# A nanobody against acylphosphatase, replacement by replacement

How does a binder cover exposed aromatic rings while satisfying the charged and polar groups around them? Burying a ring is generally favorable, but taking water from a charge is costly unless a partner replaces it. That is the problem posed by a largely helical face of our target, acylphosphatase from Geotalea uraniireducens.

The target: MKIRAMVTVKGMVQGVNFRRYTQQTAMRFNVSGWVKNLPNGSVAGCFEGEENDVAALIDWCRQGPGSARVSGVEVERGEFTGEFDDFHIAY

The starting nanobody: QLQLVESGGGLVQAGGSMRLSCAASGFSDIVGVGWHRQAPGKQRELVAKIMFSVTKYDDSVKGRFTISRDNTKNTVYLQMNSLKVEDTAVYYCAADAPGDGDLHEYWGQGTQVTVSS

Co-folded model of the target and the binder:
Amino acid sequence: MKIRAMVTVKGMVQGVNFRRYTQQTAMRFNVSGWVKNLPNGSVAGCFEGEENDVAALIDWCRQGPGSARVSGVEVERGEFTGEFDDFHIAY
Amino acid sequence: QLQLVESGGGLVQAGGSMRLSCAASGFSDIVGVGWHRQAPGKQRELVAKIMFSVTKYDDSVKGRFTISRDNTKNTVYLQMNSLKVEDTAVYYCAADAPGDGDLHEYWGQGTQVTVSS
Repeated sequence: MKIRAMVTVKGMVQGVNFRRYTQQTAMRFNVSGWVKNLPNGSVAGCFEGEENDVAALIDWCRQGPGSARVSGVEVERGEFTGEFDDFHIAY
Repeated sequence: QLQLVESGGGLVQAGGSMRLSCAASGFSDIVGVGWHRQAPGKQRELVAKIMFSVTKYDDSVKGRFTISRDNTKNTVYLQMNSLKVEDTAVYYCAADAPGDGDLHEYWGQGTQVTVSS
């Protein structure tokens, strides 16, 4: 079953290649969508794919790369749209 | 400093079982880890991979092979049951992990598995 998840990653997550690693990880997990930096220091994302693959990408976001300090991940599940062909960094 | 070391390979009769181990040291943020194999004259192929709660298997090993992880030992296992002669190959442990702004793929040295009829 394919799903859509809107996420907000909080912590020391900007300036540490978080978006770049998320994009590359999403490609490994066969997840489409986007991530972007928010003005408040968080990273936002929209993940679409198979439910288990999206859940794994969210679990990766909770860990983060060694350079980051993730304090929390907020997740809001939505309806799959199929609008994305790849995973990109948004600005 | 980052190292993957395979063990557990050897000779086994068809129908038998074998367990491979991969010890990962120096890794703090592995994205995925798994096993590939390369038979003589063939390309290296994915066997099984674990990425957090997701596992993936090549169709030829589904139901016979099980990948698992022991977080306390930082070790990944491949339990191989109902072995066939065509499972004969060098088995490599591989991991994806962040480094210098990109995910990098790290490889072990490989361990030989030989299945005799």

Nothing here is measured; every structure and effect is a prediction. Numbering is sequential along each chain, without an antibody scheme. Each mutant is built on the best design so far, the template, and compared with it.

## 1. M51W

We begin in the binder's CDR2 with M51W, which is predicted to be neutral. Tryptophan rests against the target's F29, as methionine does. Contacts appear elsewhere, including a salt bridge from binder K56 to target D53, but bring no net benefit. The template keeps methionine.

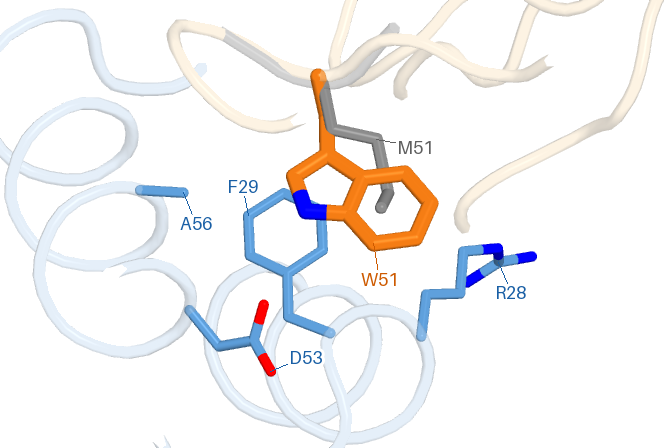
M51W near target R28, F29, D53 and A56, with the old side chain gray, the new one orange and target residues blue. Here and below, any dashes link polar atoms that lie close in one sampled model; some don't hold up in repeat predictions, and the text doesn't count them.

## 2. P98F

With P98F, in CDR3, predicted affinity rises. Proline lies against target Y21 and P65, whereas phenylalanine meets Y21 and Q24. Binder S53 gains a hydrogen bond to target D59, and K56 a salt bridge to target D53, while the binder's G101 backbone loses its bond to Y21.

An aromatic neighbor plausibly suits the tyrosine, though removing proline may also let the loop settle differently. This mutant becomes the template.

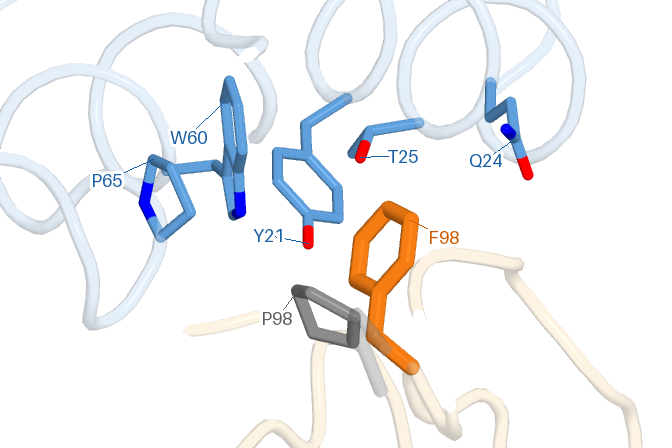
P98F with target Y21, Q24, T25, W60 and P65.

## 3. M51Q

The replacement M51Q leaves predicted affinity about the same. Glutamine retains methionine's contact with target F29 but gives up target A56. Meanwhile, binder K49 approaches the similarly charged target R28. Position 51 apparently tolerates a polar side chain, but the template stays as it is.

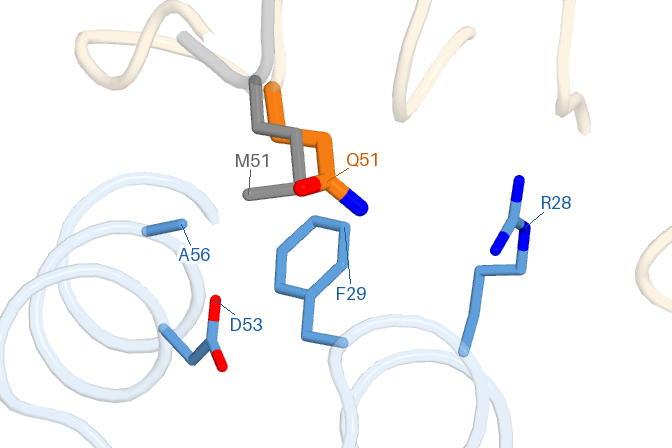
M51Q with target R28, F29, D53 and A56.

## 4. M51G/G99R/H104S

For M51G/G99R/H104S, the predicted effect is slightly positive. Glycine abandons target F29 and A56 and only grazes D59. In CDR3, position 99 has no lasting contact before or after, and 104 remains at the fringe of target R28.

The backbones of binder F52 and V54 gain hydrogen bonds to target D59, although F52 leaves target W60. Glycine may let CDR2 shift, but we cannot credit any one replacement. All three enter the template.

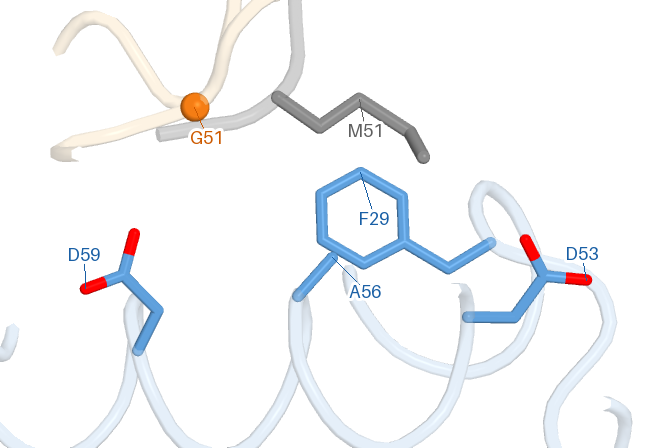
M51G with target F29, D53, A56 and D59.

## 5. E105R

E105R, a charge reversal in CDR3, is predicted to be neutral. Glutamate scarcely reaches target R28, and arginine puts a positive charge near it. Perhaps solvent screens the repulsion at this edge of the interface. We keep glutamate.

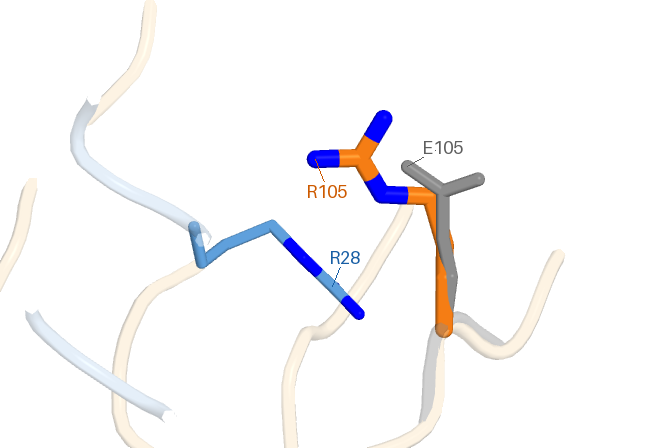
E105R beside target R28.

## 6. F52Y/V54T/D96A

Predicted affinity falls sharply with F52Y/V54T/D96A. In CDR2, tyrosine preserves phenylalanine's contacts and adds target W60. Threonine gains a side-chain hydrogen bond to target D59 but loses valine's nonpolar contacts with A55 and A56.

In CDR3, alanine removes aspartate's salt bridge to target R28, which pairs with binder E105 instead. The bridge from binder K56 to target D53 also goes. Lost charge pairing is a reasonable suspect, though the replacements are not separated. None is retained.

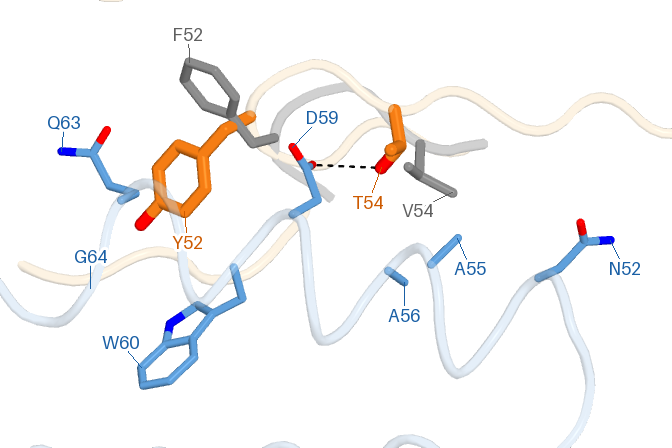
V54T and F52Y with target residues including A55, A56, D59, W60 and Q63.

## 7. V31Y

V31Y, in CDR1, is expected to reduce affinity greatly. Valine nestles against target F29 and W60; with tyrosine, the model finds no reliable arrangement of the complex. The larger ring may not fit, but there are no dependable new contacts to confirm that. Valine stays.

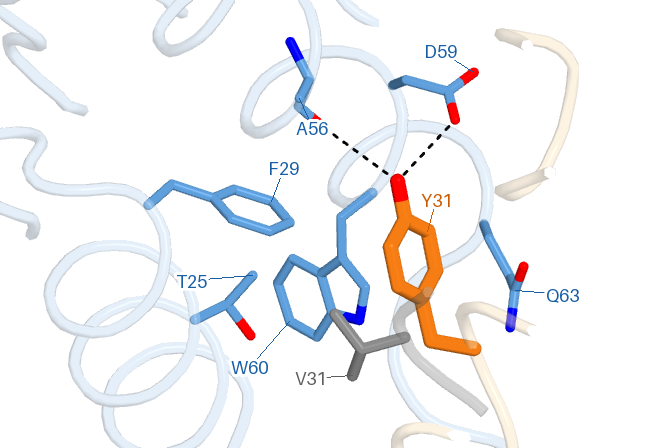
V31Y with target residues including T25, F29 and W60.

## 8. G51Q

The G51Q mutant is slightly more likely to bind, by the model. Where glycine merely brushes target D59, glutamine reaches target F29. Binder F52 now leans on target F29 and W60, although it loses its backbone bond to D59.

Better coverage of these rings may explain the gain. Since glutamine and methionine perform alike in mutant 3, the amide itself is probably not special. Q51 joins the template.

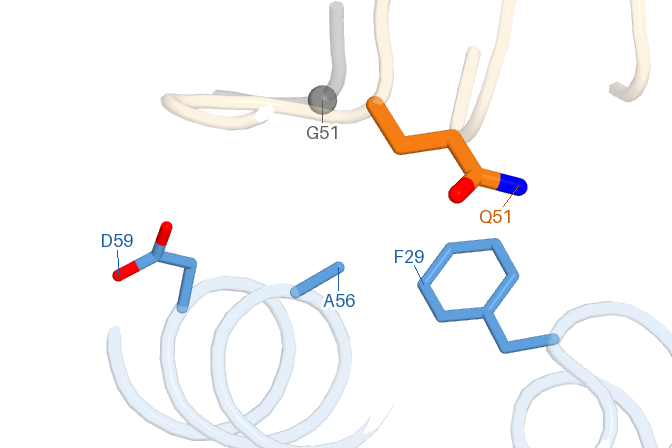
G51Q with target F29, A56 and D59.

## 9. Q51W/V54H/D96E

The predicted effect of Q51W/V54H/D96E is strongly negative. Tryptophan keeps target F29 and adds A56. Histidine leaves target N52, reaches A55 and hydrogen-bonds to D59. Glutamate preserves the salt bridge to target R28.

Those contacts look reasonable, but neighboring binder residues lose their target partners: F52 parts from F29, S53 loses a hydrogen bond to D59, and K56 its bridge to D53. Added bulk may displace CDR2, or the longer acid may shift CDR3. The template is unchanged.

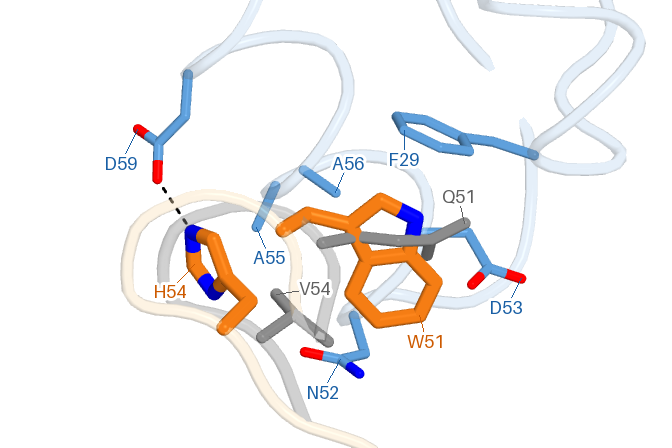
V54H and Q51W with target F29, N52, D53, A55, A56 and D59.

## 10. D29T/F52Y/L103Q

D29T/F52Y/L103Q, spanning all three CDRs, is predicted to be highly deleterious. In the template, binder D29 hardly meets target G66, F52 covers target F29, D59 and W60, and L103 lies along target Q24 and R28. The mutant cannot be placed with confidence.

Extra polarity at 52 or 103 could be costly. Both mutants containing F52Y fare badly, but neither isolates it. We carry nothing forward.

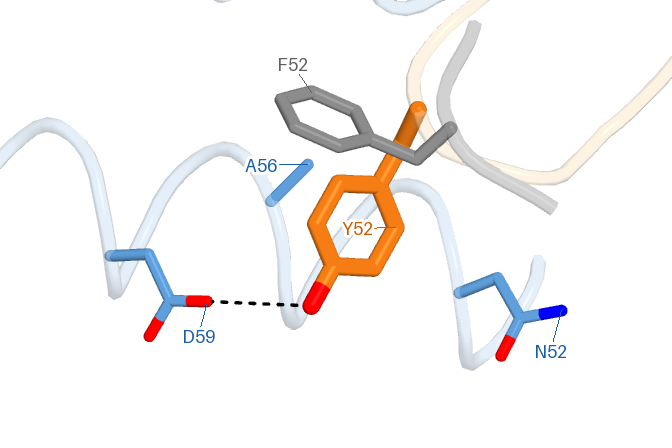
F52Y near target N52, A56 and D59, with the old binder laid onto the new pose.

## 11. G32Q

With G32Q, in CDR1, predicted affinity falls. Glycine has no persistent target contact, while glutamine reaches target F29. However, binder F52 loses that same ring, and the G101 backbone loses its hydrogen bond to target R20. The new side chain may displace a better partner, and the template keeps glycine.

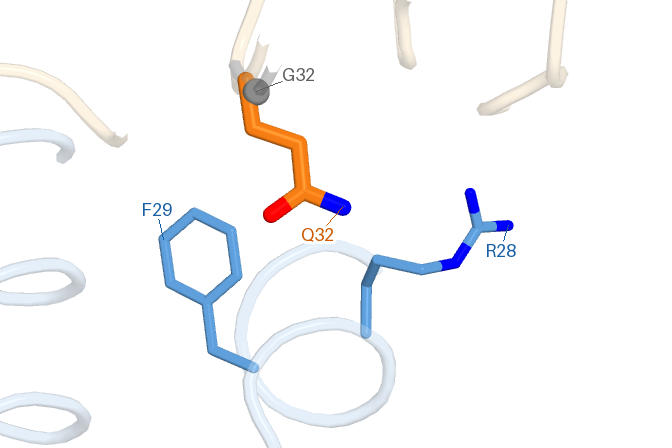
G32Q with target R28 and F29.

## 12. E105R

On the present template, E105R has essentially no predicted effect. A marginal contact with target R28 again gives way to neighboring positive charges. Binder V31 picks up target T25, and V54 target A55, without evident benefit. Glutamate remains.

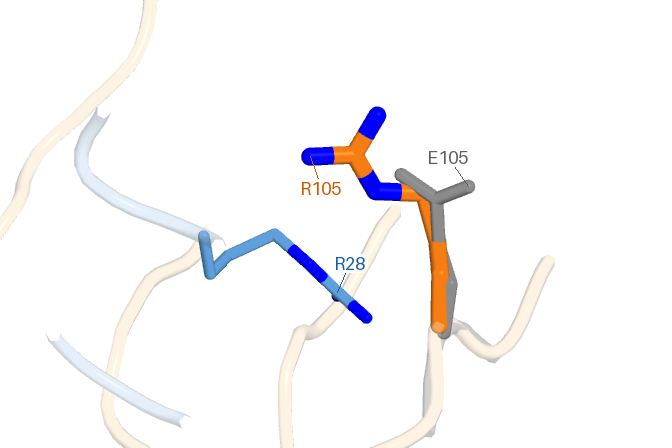
E105R and target R28.

## 13. F52L

F52L is expected to reduce affinity. Leucine touches target F29, D59 and W60 just as phenylalanine does, so its partners alone do not explain the result. A flat ring may cover this aromatic surface better than a branched chain. Binder V31 also loses target W60, and binder K49 approaches target R28, which gains a salt bridge to E105. We retain phenylalanine.

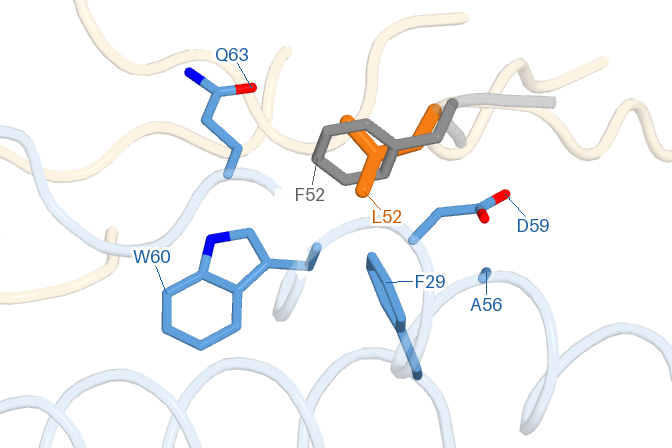
F52L with target F29, A56, D59, W60 and Q63.

## 14. V31F/Q51V/D102L

By the model, V31F/Q51V/D102L is far less likely to bind. In the template, V31 and Q51 both meet target F29, and D102 forms a salt bridge with target R20. No trustworthy complex emerges for the mutant.

A ring at 31 recalls V31Y, and leucine cannot pair with arginine's charge, but the individual contributions are unresolved. The template stands.

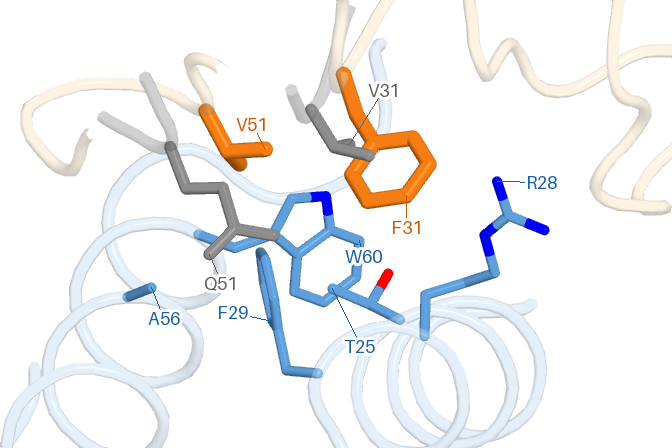
V31F and Q51V with target T25, R28, F29, A56 and W60.

## 15. S104H

Restoring the original histidine with S104H is predicted to be neutral. Either side chain only skims target R28, which suggests that H104S contributes little to mutant 4. Serine stays.

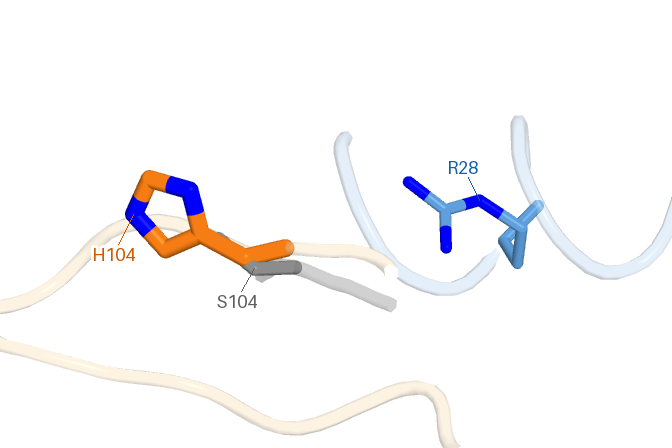
S104H beside target R28.

## What the predictions favor

The best design is mutant 8, which carries M51Q/P98F/G99R/H104S relative to the start. Its predicted binding is far better, and its interface is modelled with confidence.

Its sequence: QLQLVESGGGLVQAGGSMRLSCAASGFSDIVGVGWHRQAPGKQRELVAKIQFSVTKYDDSVKGRFTISRDNTKNTVYLQMNSLKVEDTAVYYCAADAFRDGDLSEYWGQGTQVTVSS

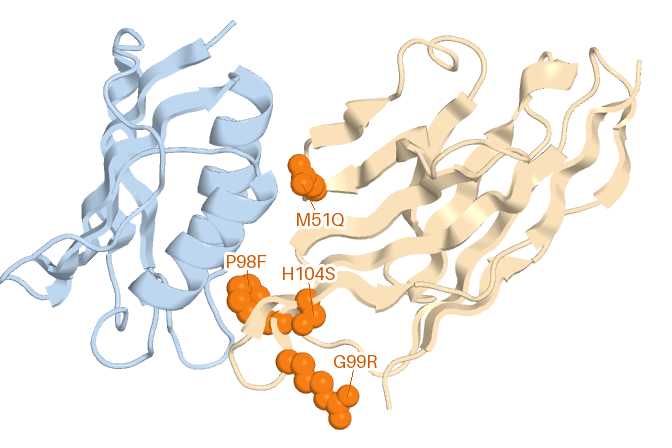
The final complex, with the target pale blue, the binder pale orange and side chains that differ from the start as orange spheres.

The predictions favor covering the target's rings with well-fitting nonpolar groups: phenylalanine at binder 98 against target Y21, and phenylalanine at 52 with a compact valine at 31 against target F29 and W60. Position 51 is more permissive, with glutamine slightly preferred to glycine.

Around those rings, the modelled interface pairs binder D96 with target R28, D102 with R20, and K56 with D53. Binder S53 hydrogen-bonds to target D59, and the CDR3 backbone to target R20 and Q24, while binder V54 and L103 supply aliphatic contacts. These look worth preserving, although none is tested by a single replacement.

The predictions argue against a large ring at binder 31, glutamine at 32, leucine at 52, and combinations that disturb the salt bridges. The replacements tried alone at the peripheral positions 104 and 105 make little predicted difference.